Changes to a minibinder against a Clostridium perfringens helix-turn-helix protein

The target was a helix-turn-helix domain-containing protein from Clostridium perfringens: MDGYTYVRHDIIRNGNINTDAKFVYLNLAYLDGNENIKENQKKRLMELTNFSDKKIDKLLNDLIKIGYVQKCEYIKDSKKISYYDIKEEYKYHGEE

The starting binder was: MLSKKESYEMKKFLLRKIAEAYENGASASETRELYYALFDFVENSEIEDDEDFEKIFAFPFPSN

A model of the two together, with the target as the first chain:
């Protein structure tokens, strides 16, 4: 509501994560909590970060390798939609 | 080296600077550098895992 996004502190402190990837992760958490637009997720990430399509792909794959993010797919209107989701064990659900 | 309290206050300060930047119409590129400063500060801090507030960061984003 206030434009705040909640991310676990230990993820931000993780020195094995590229700083650009941390920024992508933060924006992914923002989208998951505020916009929920899986069909256009990567486009929104590019807009929020000002990173190229290819850079976003690389950084998301880095987050998958580390184990914080997974790639998901579903069918909408006979089209396969791919998106990235923060693994449940790392999501913050809020006090409300 | 900063104490735990001083590190917490510095994080709050940087988060406030980000919020102020958004209020002043900063672009994503302009705010990114503030986030990176915050990330670097948090990564280099010797803050132990806190049970409540320090486990979760509230990161400001602009409201639409």
């Amino acid at each position: 509501m206030d434009g705040y996004t909640y991310v676990r502190h230990d993820i931000i402190r993780n020195g094995n994560i590229n700083t650009d990837a941390k920024f992508v992760y933060l924006n992914l958490a923002y989208l998951d909590g505020n916009e929920n637009i899986k069909e256009n997720q990567k486009k929104r990430l590019m807009e929020l970060t000002n990173f190229s399509d290819k850079k976003i792909d690389k950084l998301l794959n880095d987050l998958i390798k580390i184990g914080y993010v997974q790639k998901c797919e579903y069918i909408k209107d006979s089209k396969k939609i791919s998106y990235y989701d923060i693994k449940e064990e790392y999501k913050y659900h809020g006090e409300e | 080296m900063l104490s735990k309290k001083e590190s917490y206050e510095m994080k709050k300060f940087l988060l406030r600077k980000i919020a102020e930047a958004y209020e002043n119409g900063a672009s994503a590129s302009e705010t990114r550098e503030l986030y990176y400063a915050l990330f670097d500060f948090v990564e280099n801090s010797e803050i132990e895992d806190d049970e409540d507030f320090e486990k979760i960061f509230a990161f400001p984003f602009p409201s639409n």

Nothing here rests on a binding experiment; every structure and every effect was predicted.

1. The first candidate combined Tyr35Phe, Glu54Asp, Ile56His and Ser63Lys. In the starting binder, Tyr35 lay against target Phe23 and Leu26, and the strand residue Ile56 against target Tyr6 and Tyr92. Glu54 grazed target His9, and Ser63 grazed target Asp2 and Gly3. Predicted affinity was essentially unchanged, so the starting design remained the current lead. Phe35 kept the same partners, suggesting that the hydroxyl was dispensable. His56 also reached target Val7 and Arg8, and Lys63 drew closer to target Asp2 and Gly3, without net benefit.

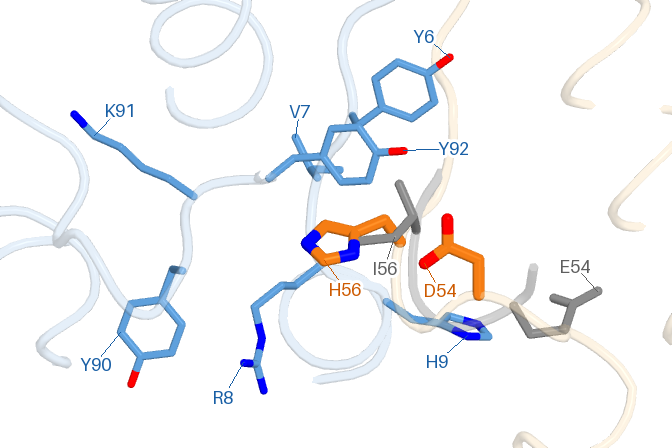
Ile56His and Glu54Asp, with old side chains in gray, new ones in orange and target residues, including Tyr6, His9 and Tyr92, in blue. Each close-up shows one of several predicted models, with close polar atoms joined by dashes; the text follows the consensus of the predictions, so the two can differ.

2. Next came Ser29Asp, Ile47Leu and Ile56Tyr. Binder Ser29, in the second helix, skimmed target Asn50, the backbone of loop residue Ile47 hydrogen-bonded to target Arg13, and Ile56 met target Tyr6 and Tyr92. The model found this candidate about as likely to bind as the current lead, which stayed. Asp29 hydrogen-bonded to target Asn50 and Tyr56 to the backbone of target Lys91, but position 47 lost its bond. Gains and losses may have cancelled.

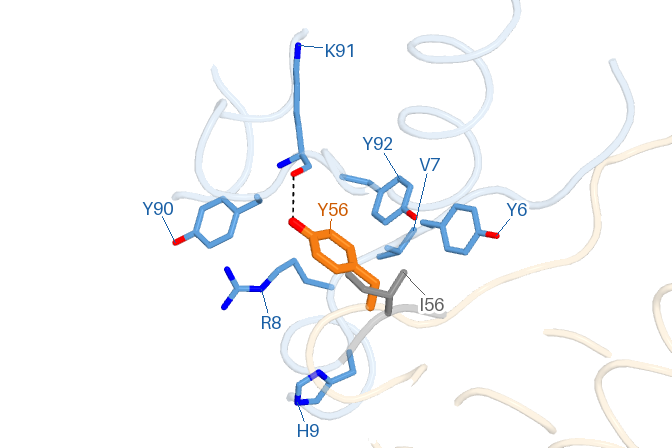
Ile56Tyr beside target Tyr6, Arg8, Lys91 and Tyr92.

3. Phe39Trp was paired with Pro60Ile. From the binder's second helix, Phe39 nestled among target Ile12, Lys22, Phe23 and Leu26, while Pro60 rested on target Tyr4. Predicted affinity was far lower, and both changes were dropped. The binder could not be placed reliably, leaving no new contacts to interpret. Tryptophan may have been too bulky for that hollow, although Pro60Ile could also have contributed.

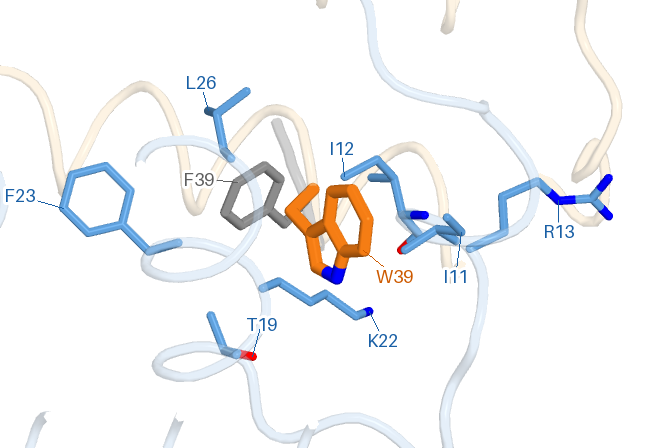
Phe39Trp laid onto the earlier design's pose, among target Ile12, Lys22, Phe23 and Leu26.

4. Ile56Tyr and Ala58Lys both altered the binder's strand, where Ile56 touched target Tyr6 and Tyr92, and Ala58 touched target Tyr4 and Tyr6. The pair was predicted to improve binding, and this candidate became the current lead. Tyr56 spread across target Tyr6, Val7, Arg8 and Tyr92 and hydrogen-bonded to the backbone of target Lys91. Lys58 kept alanine's partners. The larger side chains probably covered this aromatic surface better, though neither was tested alone.

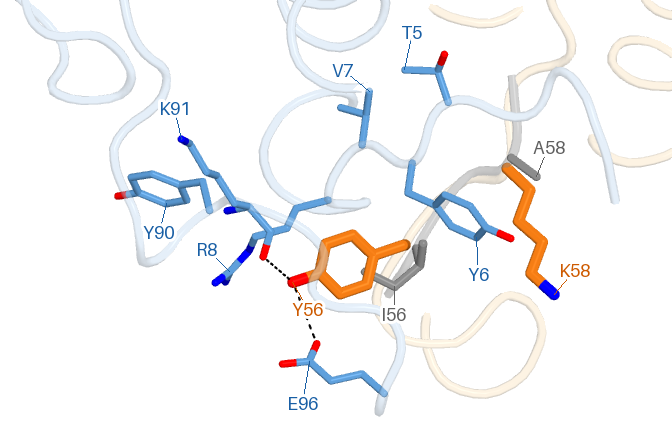
Ile56Tyr and Ala58Lys with target Tyr6, Val7, Arg8, Lys91 and Glu96.

5. This candidate carried Arg32His and Asn64Trp. Binder Arg32 leaned on target Phe23 and hydrogen-bonded to the backbone of target Thr49, while the terminal Asn64 bonded to target Tyr30. The changes were expected to reduce affinity greatly and were discarded. His32 touched target Phe23 and Phe51 but made no bond to Thr49, Trp64 found no lasting partner, and binder Phe61 lost contact with target Thr5. Histidine was probably too short to replace arginine, but either lost hydrogen bond could have mattered.

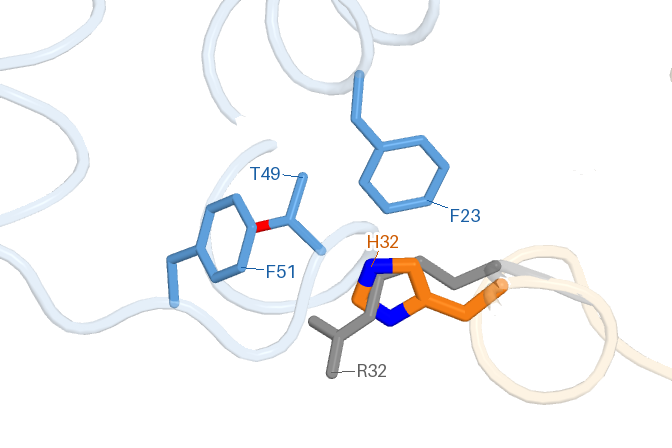
Arg32His next to target Phe23, Thr49 and Phe51.

6. Ala28Ile, Ser29Asp, Ile47Leu and Phe61Ser came together. Binder Ala28 only brushed the target, while the backbones of Ser29 and Ile47 bonded to target Leu48 and Arg13, respectively. Phe61, just past the strand, made a backbone bond to target Gly3 and lay against target Thr5, Leu26, Asn27 and Tyr30. Predicted affinity increased, and all four changes entered the current lead. Ile28 settled against target Leu48, Thr49 and Asn50, and Asp29 hydrogen-bonded to that asparagine. Ser61 kept the backbone bond and added hydrogen bonds to target Gly3 and Thr5, while binder Pro62 met target Tyr30. Closer helix packing and new polar contacts plausibly outweighed the lost ring.

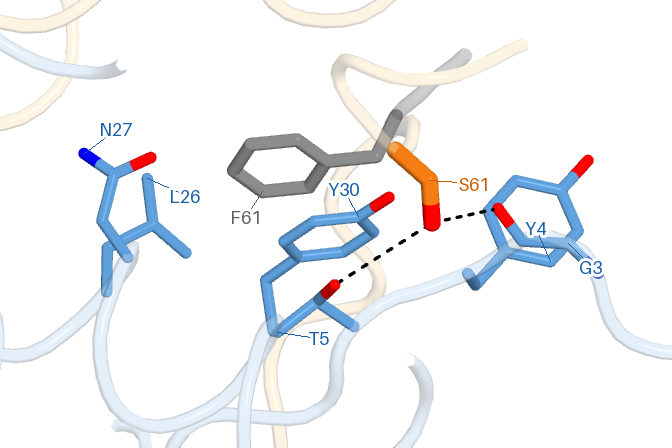
Phe61Ser with target Gly3, Thr5, Leu26 and Tyr30.

7. Tyr8Lys and Asn24Lys fell in the binder's first helix, where neither original residue had a consistent target contact. Predicted affinity stayed about level, and the current lead was retained. The lysines did not engage the target either, which probably explained why their charge mattered so little.

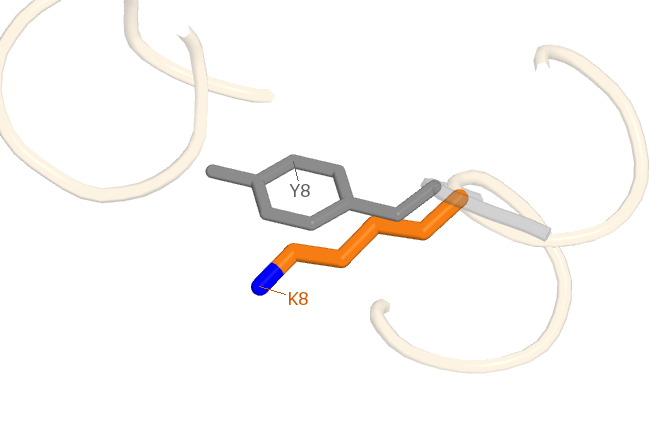
Tyr8Lys, with no target residue near enough to be drawn.

8. Glu43Asp and Phe59Val each shortened a side chain. Binder Glu43 touched target Gly15 and formed a salt bridge with target Lys22. Phe59 paired its backbone with target Thr5 and set its ring against target Val7, Ile12 and Leu26. Predicted affinity decreased sharply, and the candidate was set aside. Asp43 lost the salt bridge. Val59 kept the backbone pairing but reached only Leu26 of that target patch, so it probably left hydrophobic surface poorly covered.

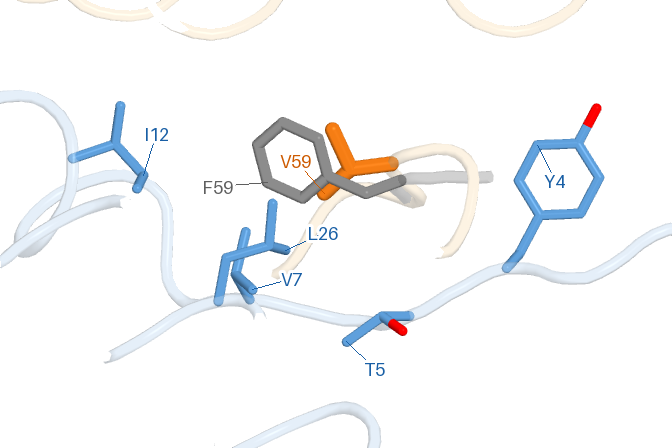
Phe59Val facing target Thr5, Val7, Ile12 and Leu26.

9. Tyr56Arg and Phe59Asp put charges into the binder's strand. Tyr56 had covered target Tyr6 through Arg8, Lys91 and Tyr92, and Phe59 had covered target Val7, Ile12 and Leu26. By the model, this candidate was much less likely to bind, and the current lead stood. No dependable arrangement of the complex emerged. Burying aspartate among hydrophobic side chains is costly and was a likely cause, though losing Tyr56 may have added to it.

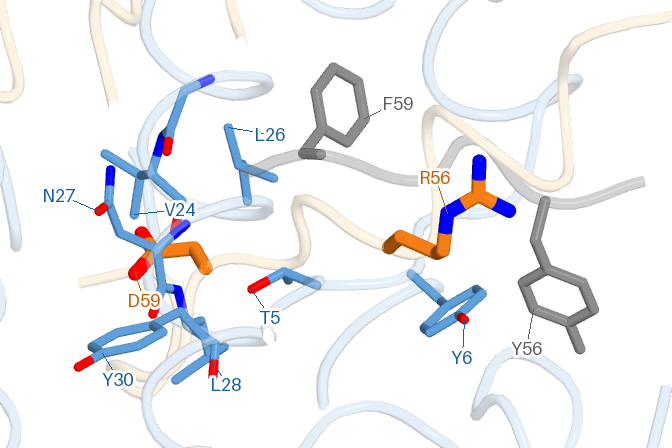
Tyr56Arg and Phe59Asp laid onto the earlier design's pose, near target Thr5, Tyr6, Phe23 and Leu26.

10. Ile28Ala and Tyr56Ile restored two starting residues. Binder Ile28 had contacted target Leu48 through Asn50, and Tyr56 had spanned the site around target Tyr6 and Lys91. The reversal was predicted to impair binding and was not kept. Ala28 touched only target Thr49. The binder also shifted, with Ile56 taking Phe59's former place at target Thr5, Val7 and Leu26, and the strand losing its original backbone bonds to target Val7 and His9. Tyr56 may have helped keep the strands aligned in this background, although isoleucine had sufficed in the starting design.

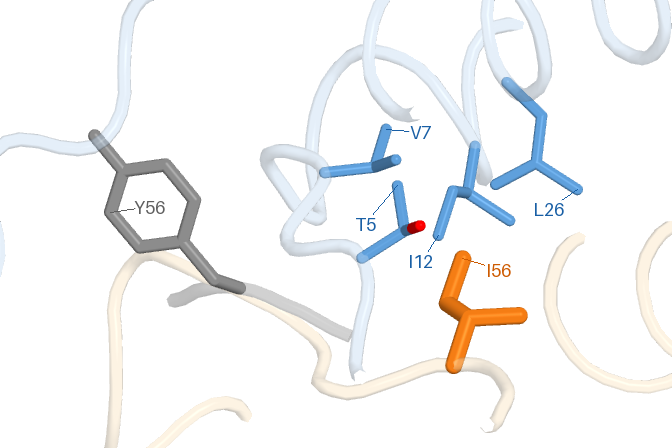
Tyr56Ile with the old binder laid onto the new pose, beside target Thr5, Val7, Ile12 and Leu26.

11. Phe39Glu was tried with Leu47His. In the current lead, Phe39 sat against target Ile12, Lys22 and Phe23, while Leu47 just reached target Arg13. Predicted affinity was much lower, so neither change survived. Glu39 formed a salt bridge with target Lys22 but gave up target Ile12 and Phe23, and His47 had no stable contact. A charge pair apparently could not replace the ring's hydrophobic packing.

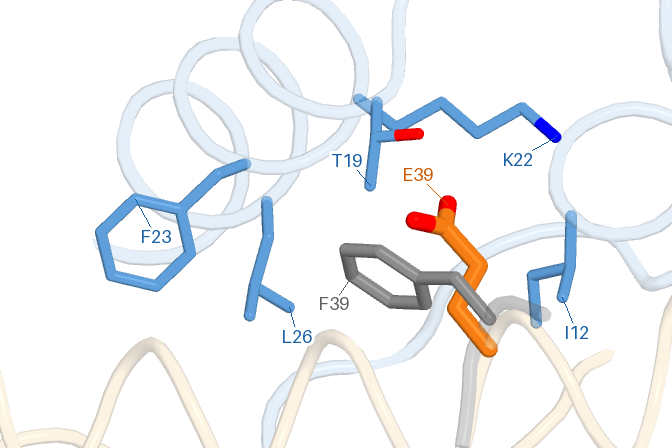
Phe39Glu among target Ile12, Lys22, Phe23 and Leu26.

12. The next changes were Tyr56Trp and Pro60Gln. Binder Tyr56 combined broad packing with its hydrogen bond to the backbone of target Lys91, whereas Pro60 lightly touched target Gly3 and Tyr4. The pair was expected to reduce affinity, and the current lead held. Trp56 kept tyrosine's neighbours and added target Tyr90, but lost the hydrogen bond. That bond may have been worth more than extra surface. Alternatively, Gln60, whose contacts were unchanged, may have made the strand more flexible.

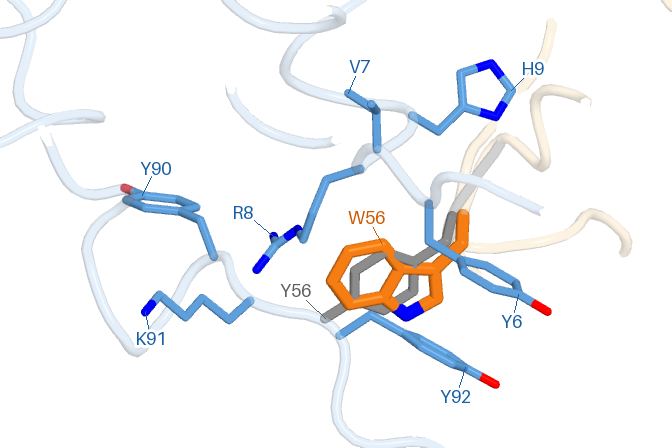
Tyr56Trp beside target Tyr6, Tyr90, Lys91 and Tyr92.

13. Leu38Phe, in the binder's second helix, accompanied Glu51Asp and Asp52Glu in its third. None of the old residues touched the target consistently. Predicted affinity was higher, making this candidate the current lead. The new residues also lacked lasting target contacts, although binder Phe39 regained its contact with target Leu26. The contacts did not clearly explain the gain; an adjustment within the binder was one possibility.

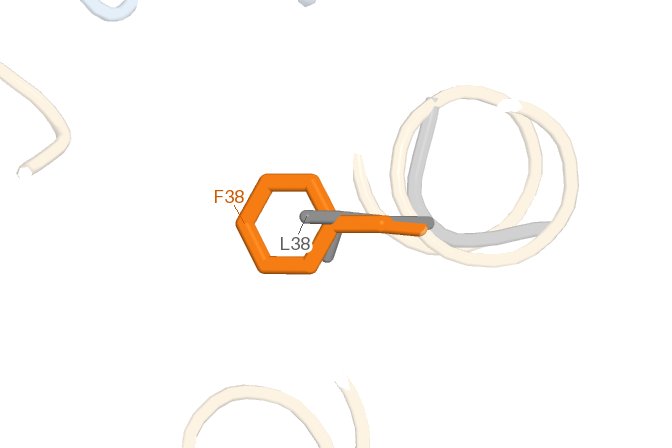
Leu38Phe, with no target residue close enough to be shown.

14. This candidate brought Ile28Leu, Asp29Gln and Phe57Asn. Binder Ile28 lay along target Leu48 through Asn50, Asp29 bonded to target Asn50, and Phe57 rested on target His9 and Ile12 while pairing its backbone with target Val7. The model rated it less likely to bind, and it was dropped. Leu28 instead met target Tyr30 and Leu48, and Gln29 touched target Asn50 without bonding. Asn57 kept the backbone pairing but traded ring packing for a hydrogen bond to target His9. Binder Tyr36 and Phe39 also lost some packing, so the cost may have been spread across several sites.

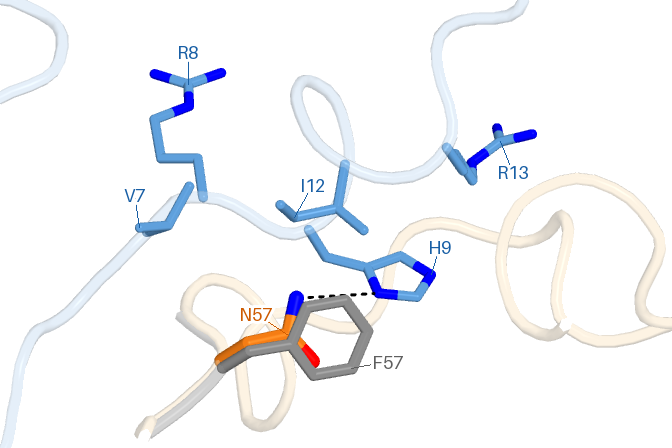
Phe57Asn with target Val7, His9, Ile12 and Arg13.

15. Ile28Ala, Tyr56Ile, Lys58Ala and Ser61Pro were made together. Binder Ile28 had touched target Leu48 through Asn50, Tyr56 the site around target Lys91, and Lys58 target Tyr4 and Tyr6, while Ser61 had bonded to target Gly3 and Thr5. The set was predicted to impair binding severely and was rejected. The strand slid as in candidate 10, pairing Ile56 with target Thr5 and Ala58 with target Gly3, while Ala28 and Pro61 made only glancing contacts. Proline lacks a backbone NH to donate, which may have compounded the loss of the larger side chains.

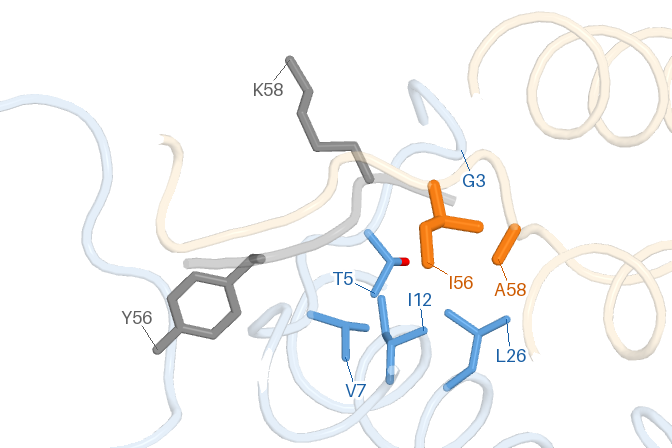
Tyr56Ile and Lys58Ala with the old binder laid onto the new pose, near target Gly3, Thr5, Val7 and Leu26.

16. Glu43Gly was combined with Ser63Pro. Binder Glu43 touched target Gly15 and held the salt bridge to target Lys22, while Ser63 had no regular partner. Predicted affinity hardly moved, and the current lead remained. Neither new residue engaged the target, though binder Ser61 gained contacts with target Tyr4 and Thr5. The salt bridge thus seemed dispensable, pointing to Phe59Val as the likelier source of the loss in candidate 8.

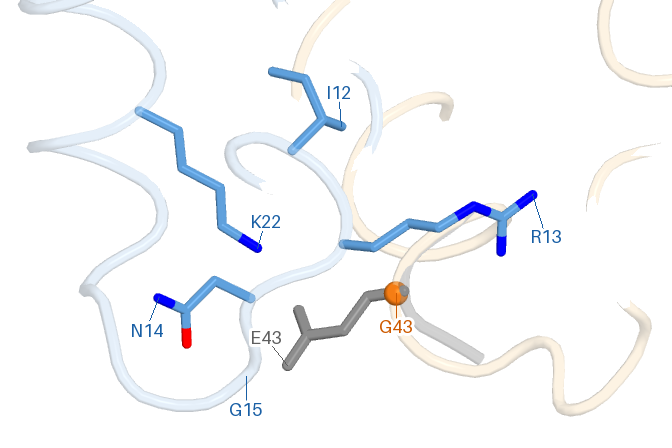
Glu43Gly near target Arg13, Gly15 and Lys22.

17. Ser45Ala and Glu48Pro altered the loop after the binder's second helix, where both old residues grazed target Arg13. They were expected to enhance affinity, and the candidate became the current lead. The backbone of Ala45 hydrogen-bonded to target Arg13, and binder Glu52 formed a salt bridge with the same arginine. Pro48 had no persistent target contact but may have stiffened the loop in a suitable shape; the two changes were not tested separately.

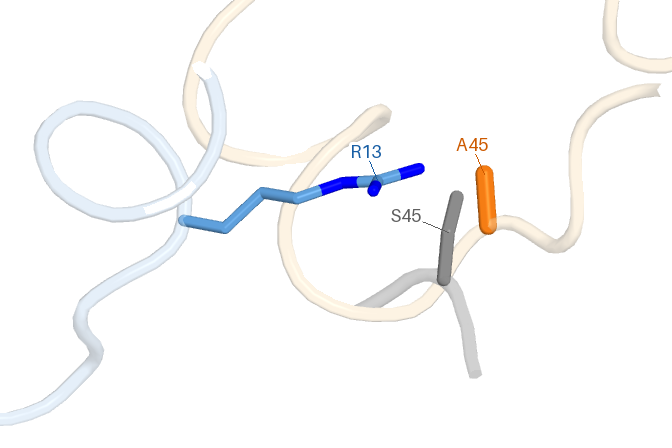
Ser45Ala beside target Arg13.

Candidate 17 was the best design overall, with a confidently modelled interface and far higher predicted affinity than the start. It carried the changes from candidates 4, 6, 13 and 17, giving this sequence: MLSKKESYEMKKFLLRKIAEAYENGASIDETRELYYAFFDFVENAELPDDDEFEKYFKFPSPSN

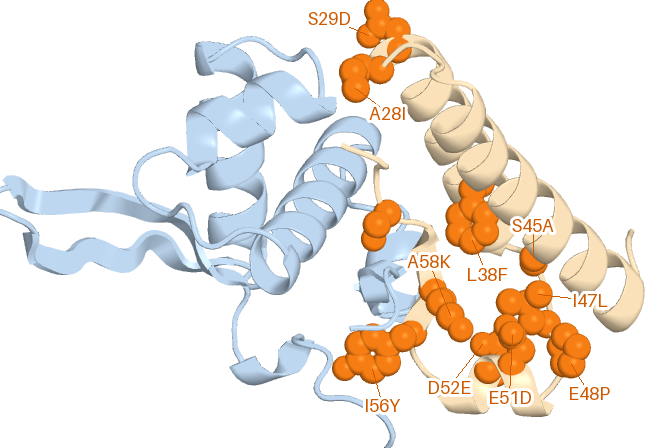
The final complex, with the target in pale blue, the binder in pale orange and side chains that differ from the start as orange spheres.

The predictions favored a binder strand that paired its backbone with the target between Gly3 and His9 and carried aromatic side chains. Binder position 56 did best with tyrosine, which offered both a ring and a hydrogen bond to target Lys91. Phe57 covered target His9 and Ile12, and Phe59 covered target Val7, Ile12 and Leu26. Lys58 and a small, hydrogen-bonding Ser61 belonged to favored combinations, although their separate contributions were not established.

Along the binder's second helix, the predictions favored Phe39 in the hydrophobic hollow, with the rings of Tyr35 and Tyr36 on target Phe23. A branched, hydrophobic Ile28 and hydrogen-bonding Asp29 and Arg32 suited the stretch from target Leu48 to Phe51. Target Arg13 was best met by the binder's backbone and an acidic side chain at position 52.

The models disfavored candidates that enlarged or charged binder position 39, shrank or charged position 59, replaced Arg32 or Phe57, or stripped the strand of side chains that seemed to keep it aligned. The changes tried at binder positions 8, 24 and 63 made little apparent difference. Where a ring on a hydrophobic patch was traded for a polar contact, predicted binding usually suffered, with the candidate containing Phe61Ser as the exception.